User: The target is ACR from Methanosphaera: MYELVIYNNKIEQKHIKLEYASNFYKRLIGLMFKNTIKPLLFTQKTSKRHFSSIHTFFMKKTIDILYISEDNKILEYVTLPPWKMYIPKNNQTKYIIELPKNTIKKNKITTNTTIEVVKRI

The starting minibinder is: EEEEEEEEFEGLSEEDKKKVKAVMAALKIPAMLAAGEKVTFEEVISILAEALSYLDLSPEERKEQIKEGVKALVEENPQLAGLAPEVKKKFN

Here is the predicted structure of the unmutated complex.
Amino acid sequence: MYELVIYNNKIEQKHIKLEYASNFYKRLIGLMFKNTIKPLLFTQKTSKRHFSSIHTFFMKKTIDILYISEDNKILEYVTLPPWKMYIPKNNQTKYIIELPKNTIKKNKITTNTTIEVVKRI
Amino acid sequence: EEEEEEEEFEGLSEEDKKKVKAVMAALKIPAMLAAGEKVTFEEVISILAEALSYLDLSPEERKEQIKEGVKALVEENPQLAGLAPEVKKKFN
Repeated sequence: MYELVIYNNKIEQKHIKLEYASNFYKRLIGLMFKNTIKPLLFTQKTSKRHFSSIHTFFMKKTIDILYISEDNKILEYVTLPPWKMYIPKNNQTKYIIELPKNTIKKNKITTNTTIEVVKRI
Repeated sequence: EEEEEEEEFEGLSEEDKKKVKAVMAALKIPAMLAAGEKVTFEEVISILAEALSYLDLSPEERKEQIKEGVKALVEENPQLAGLAPEVKKKFN
């Protein structure tokens, strides 16, 4: 099981449970046709930006996306409406997290926010 | 390799198989753009109609999804912005 841990003021912690897409075809589908957006994690085999592209074809909802390096740095974040194609600007992405709309705003997430992507037993 | 991917596909639910087919068809649009091809309004309509044909939708749902999908695709993706007049003429 994976979690996104968000640190606010170094004392407060918020935990977001992440579903994990391991199957090639499940990665391709993503959150397609979902009326309820559950947080979803992808891990990348290569960090080149074109291999971290995202599409929102057939999505029902706008989503938030975090691009995270292997050392748990937030490289960039974006909010994508349905029917959008997006290629990240960085070449360092290890983790991609798809989140419900407004997760970034509610948690005041920026590239300076301290986070961890954690695998739990 | 290709045999391993076929086994992953066959292990999907029937619903997920339909979704994969729909997405694979729709991805023709970004593939054509990456190849430097001009994508016409008629091609966008045709590709989305094919993609939606894999899904369990009523004729009314398909018509609405084509309309909403074409409008959103052209509005949200600059590479297709030149099609906006045709979208307006057809759907407005």

All structures and binding changes here are computed predictions, not measurements.

The first round is E8L+L73F+E76Q. Binder E8, in helix 1, touches target N23, F24 and Y25; in helix 4, L73 meets target F57 and W83, and E76 target P81 and K84. Does this variant retain less affinity than the start, our reference?

Advisor: Yes, it is predicted to retain less. L8 loses a hydrogen bond to the target's F24 backbone and F73 makes no stable contact, although Q76 bonds to the target's W83 backbone. Either loss could contribute.

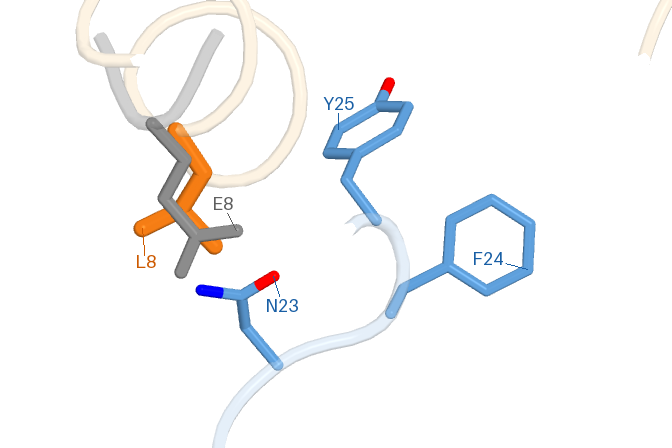
E8L beside target N23, F24 and Y25, with the old side chain gray, the new one orange and target residues blue. The close-ups each come from a single predicted structure, whose polar contacts are dashed; a bond that most other predictions lack is treated as absent in the text.

User: L12R+E76D changes a loop leucine lying against target Y25 and K26, and shortens the glutamate by target P81 and K84. Has binding improved over the reference?

Advisor: No, predicted binding has declined sharply. The variant cannot be placed reliably, so contacts cannot explain why.

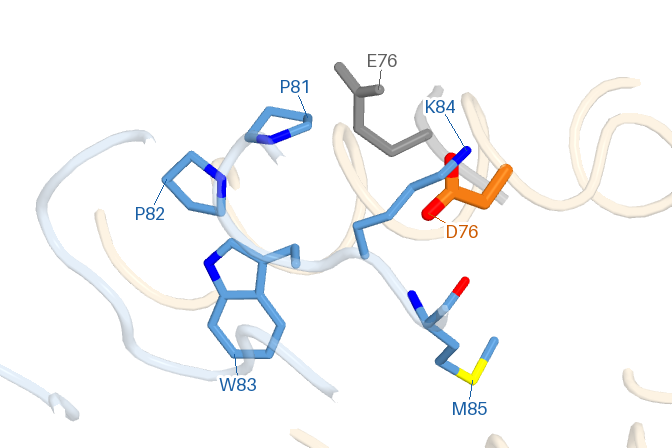
E76D, laid onto the reference pose, near target P81, W83 and K84.

User: E5L+E76Q changes a helix 1 glutamate touching target Y25 and the one by target P81 and K84. What happens to binding?

Advisor: Predicted binding increases, and this becomes the reference. L5 rests on target F24, while Q76 touches target K84 and hydrogen-bonds to the P82 and W83 backbone. Leucine plausibly suits the aromatic ring, and glutamine can donate hydrogen bonds, but neither change is isolated.

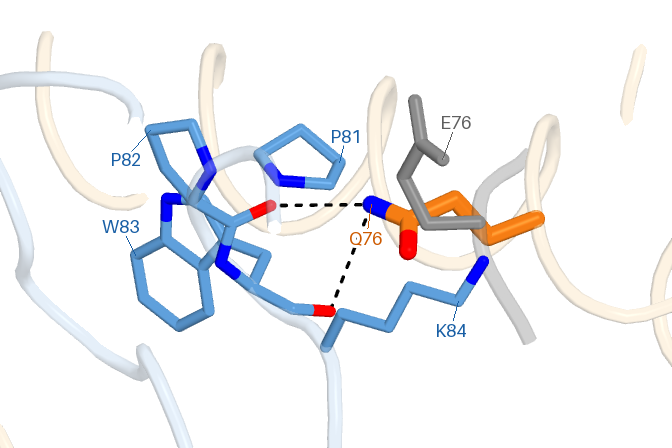
E76Q beside target P82, W83 and K84.

User: Binder E8 bonds to target F24, L12 touches target Y25 and K26, and D16, in helix 2, forms a salt bridge with that lysine. Would E8F+L12F+D16Y lose grip?

Advisor: Yes, its modelled grip would loosen greatly. All three rings reach target Y25, and Y16 adds backbone hydrogen bonds, but these apparently cannot replace the lost salt bridge and E8's bonds.

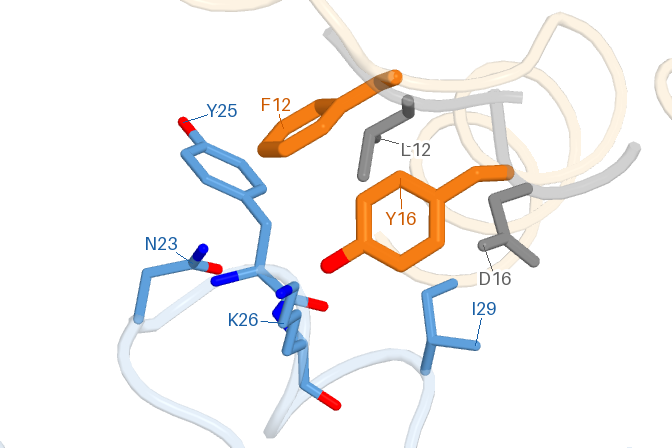
D16Y and L12F near target Y25, K26 and I29.

User: Binder E8 and F9 both touch target Y25, and M24, in helix 2, touches target L28. Say whether E8F+F9H+M24Q raises binding.

Advisor: It doesn't; it lowers predicted binding. F8 keeps target Y25 but loses the hydrogen bonds, H9 disengages, and Q24 stays on target L28. The more polar histidine and glutamine may suit this hydrophobic patch less well.

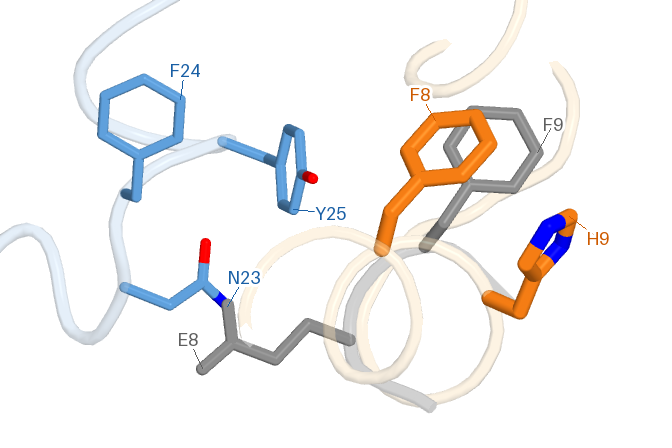
E8F and F9H by target N23, F24 and Y25.

User: Binder L5 and E8 meet target F24, while E68, in helix 4, grazes target W83. Does L5F+E8M+E68Y retain less affinity than the reference?

Advisor: Yes, its computed affinity is lower. F5 stays on target F24 and Y68 settles against target W83, but M8 lacks glutamate's hydrogen bonds, which may outweigh the added packing.

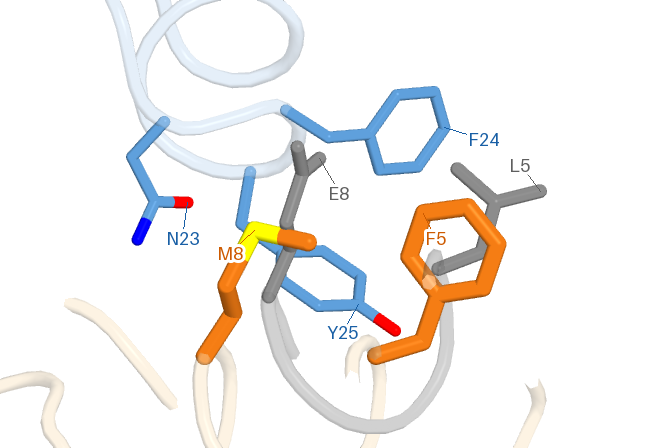
E8M and L5F beside target N23, F24 and Y25.

User: Binder F9 touches target Y25, V20 in helix 2 meets target Y25 and I29, and Q65 in helix 4 meets target F33. Does F9M+V20L+Q65M improve binding?

Advisor: No, predicted binding declines. All three keep their partners and L20 also reaches target L28, but binder V23 loses target L28 and M32. The larger leucine may crowd its neighbor away.

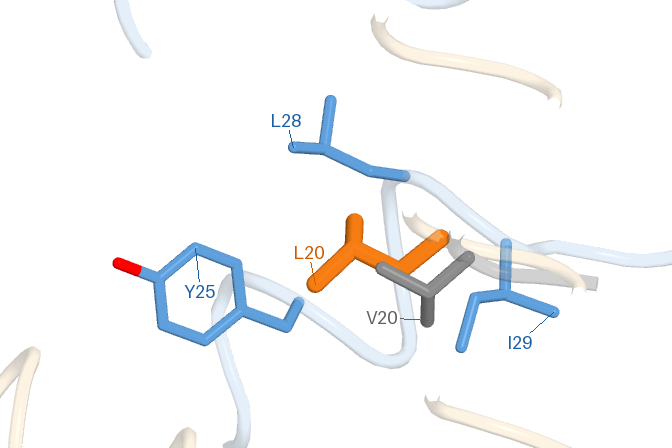
V20L among target Y25, L28 and I29.

User: Binder L27, in helix 2, lies against target H55 and F57; E42, in helix 3, has no lasting contact. What happens with L27R+E42S?

Advisor: Modelled binding decreases steeply. R27 keeps only target F57, and binder V23, P30 and L73 each lose packing. A long, charged side chain probably disrupts this largely nonpolar region, though E42S may contribute.

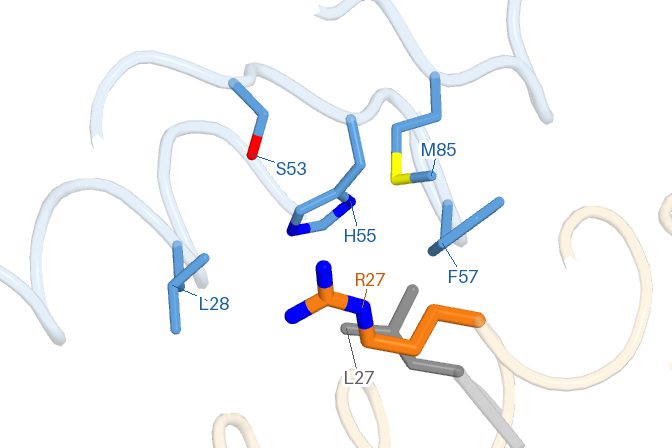
L27R near target L28, H55, F57 and M85.

User: Binder A26, in helix 2, sits against target F57 and F58, and Q76 bonds to target P82 and W83. Would A26V+Q76L lose grip?

Advisor: Yes, its grip is expected to loosen. L76, whose side chain cannot hydrogen-bond, comes away. V26 keeps both rings, but the surrounding packing rearranges, suggesting little room for extra bulk.

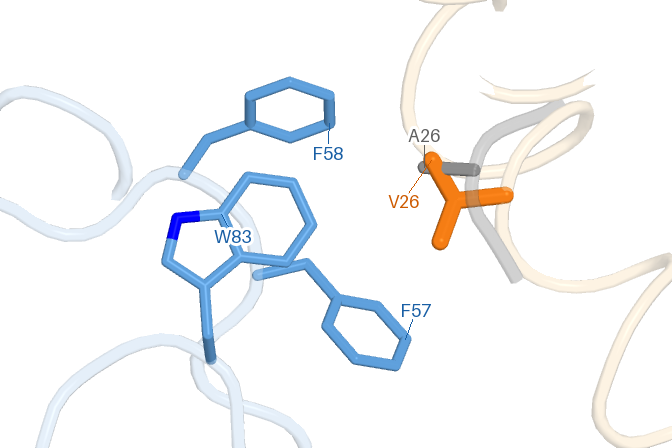
A26V by target F57, F58 and W83.

User: Binder L5 touches target F24, and L48, in helix 3, touches target W83. Say whether L5I+L48F raises binding.

Advisor: It doesn't; predicted binding falls greatly. I5 switches to target Y25, F48 stays on target W83, and binder L52 loses target F58. The altered shapes may fit poorly, though the contacts hardly explain so large a drop.

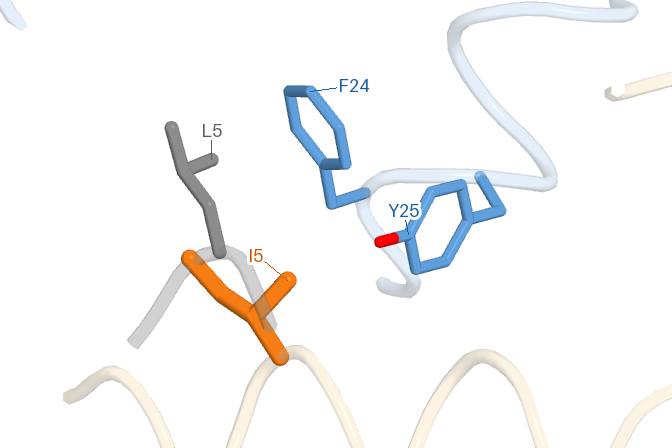
L5I beside target F24 and Y25.

User: L5I+L55D changes the leucine on target F24 and a loop leucine on target F33. Does it retain less affinity?

Advisor: Yes, it is predicted to retain less. I5 again moves to target Y25, and D55 leaves target F33, probably because a carboxylate is a poor partner for a nonpolar ring.

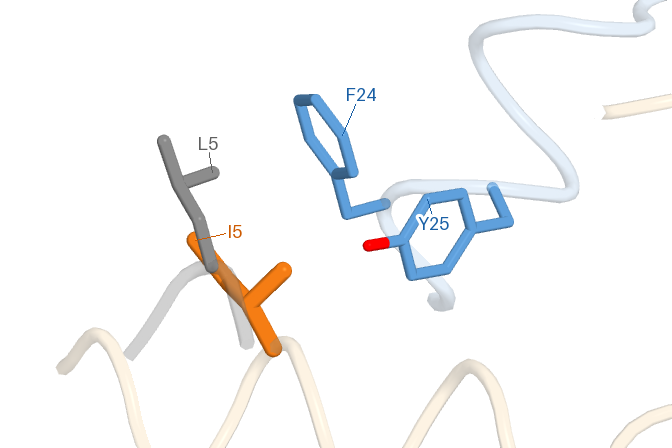
L5I near target F24 and Y25.

User: In binder helix 4, P59 makes no consistent contact and L73 touches target F57. Does P59E+L73M improve on the reference?

Advisor: No, computed binding declines. M73 adds target W83, while binder Q76 trades its bond to target P82 for one to K84. These contacts offer no clear explanation.

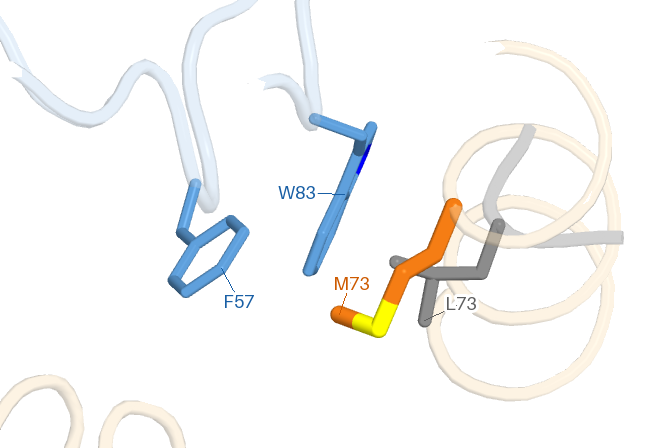
L73M with target F57 and W83.

User: Binder E8 bonds to target N23 and F24, and L48 touches target W83. Binder K19, in helix 2, lies on target I29 and M32, near the similarly charged K34. What happens with E8N+K19A+L48A?

Advisor: Predicted binding decreases sharply. The binder shifts, N8 and A48 disengage, and A19 meets target F33. Lost packing and hydrogen bonds likely outweigh any relief from charge repulsion.

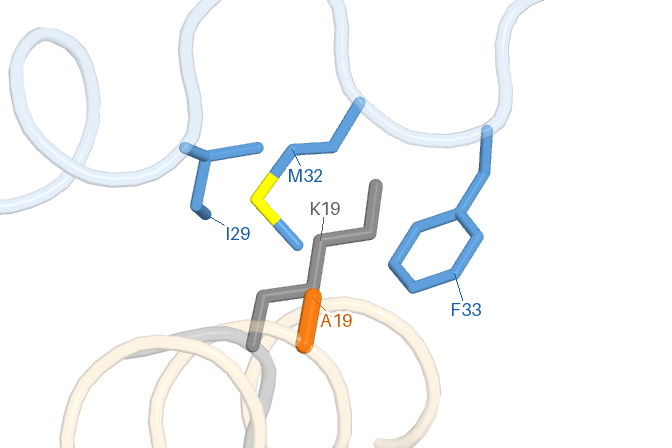
K19A near target I29, M32 and F33.

User: In binder helix 4, Q65 touches target F33 and A72 target W83; P85, in binder helix 5, has no stable partner. Would Q65I+A72G+P85E lose grip?

Advisor: No, its modelled grip would tighten, making this the reference. I65 nestles against target F58 and W83, G72 only brushes the target, and E85 stays free. Binder E75 gains a salt bridge with target K84, and Q76 bonds to the target's M85 backbone. Both the packing and the polar contacts may help, but no single change can be credited.

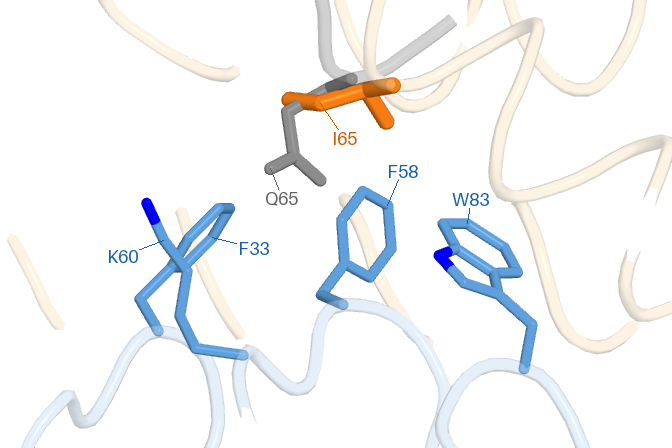
Q65I among target F33, F58 and W83.

User: Binder E8 bonds to target N23 and F24, L27 touches target H55 and F57, and L73 shares that F57. Say whether E8L+L27F+L73F raises binding.

Advisor: It doesn't; it lowers predicted binding. F27 adds target L28 and F73 target W83, but L8 loses the hydrogen bonds and binder A26 leaves target F57. Those losses may outweigh the gains.

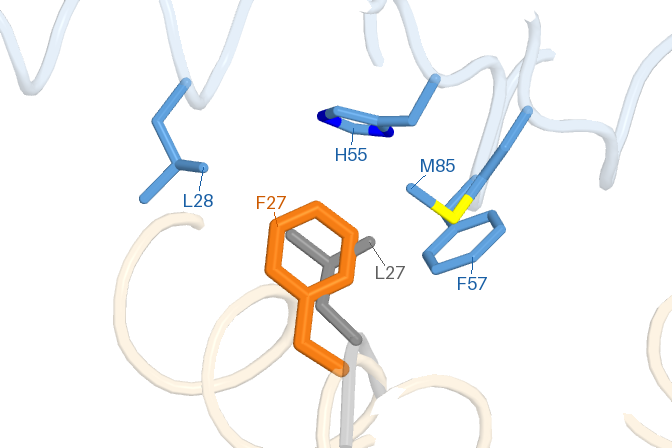
L27F beside target L28, H55 and F57.

User: E8N+F9L changes two helix 1 residues resting on target Y25. Does it retain less affinity?

Advisor: Yes, expected affinity is lower. Both now only skim that tyrosine, and binder L5 loses target F24. Asparagine may lack the reach or charge to keep E8's hydrogen bonds, and leucine lacks F9's broad ring.

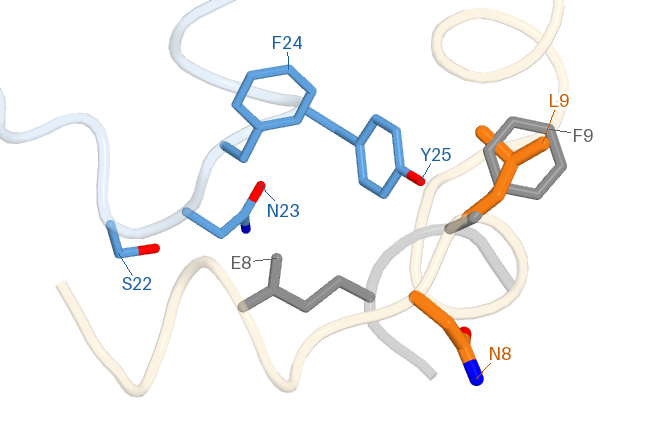
E8N and F9L near target N23, F24 and Y25.

User: L27F+P59E+L73F changes both leucines on target F57 and the unengaged helix 4 proline. Has binding improved?

Advisor: No, predicted binding has declined. F27 adds target L28 and M85, and F73 adds target W83. With E8 intact, the contacts do not explain the decline; strain from the larger rings or an effect of P59E is possible.

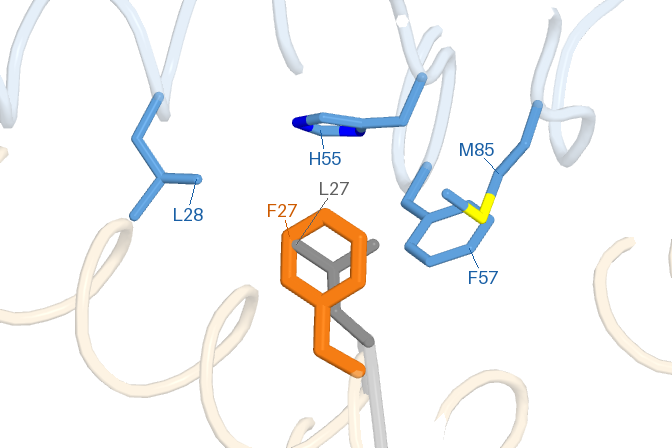
L27F among target L28, H55, F57 and M85.

User: Which design is best overall?

Advisor: The one carrying E5L+Q65I+A72G+E76Q+P85E, predicted to bind far better than the start: EEEELEEEFEGLSEEDKKKVKAVMAALKIPAMLAAGEKVTFEEVISILAEALSYLDLSPEERKEIIKEGVKGLVEQNPQLAGLAEEVKKKFN

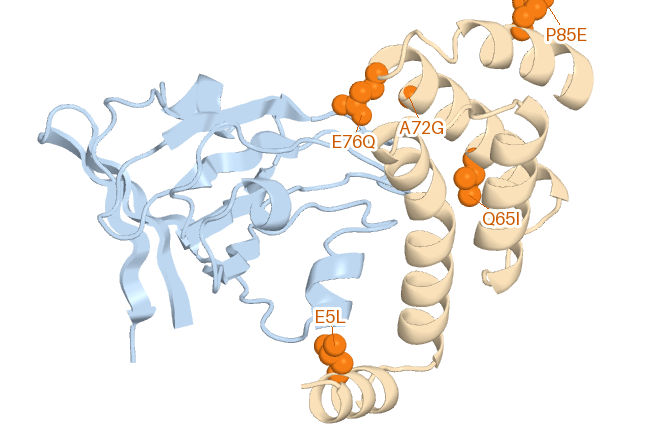
The final complex, with the target pale blue, the binder pale orange and side chains that differ from the start as orange spheres.

User: What does this target want from a binder?

Advisor: The predictions favor a snug hydrophobic center with polar contacts at its edges. In binder helix 2, V20, V23 and M24 cover the target patch of Y25, L28, I29 and M32, while small A22 and A26, with L27 and P30, fit around target H55, F57 and F58. Aliphatic binder L48, L55, I65 and L73 meet the rings of target F33, F57, F58 and W83.

At one edge, they favor binder L5 on target F24, F9 and L12 on target Y25, and E8 hydrogen-bonding to the target backbone; every variant replacing E8 fares worse. At the other, they favor glutamine at binder 76 for backbone bonding and an acid at 75 facing target K84.

They disfavor charge at binder 27 or 55, extra bulk at 20, 26, 27, 48 or 73, and trimming 19 and 48 to alanine. Because the changes come in groups, these preferences remain inferences, and added contacts alone do not ensure better predicted binding.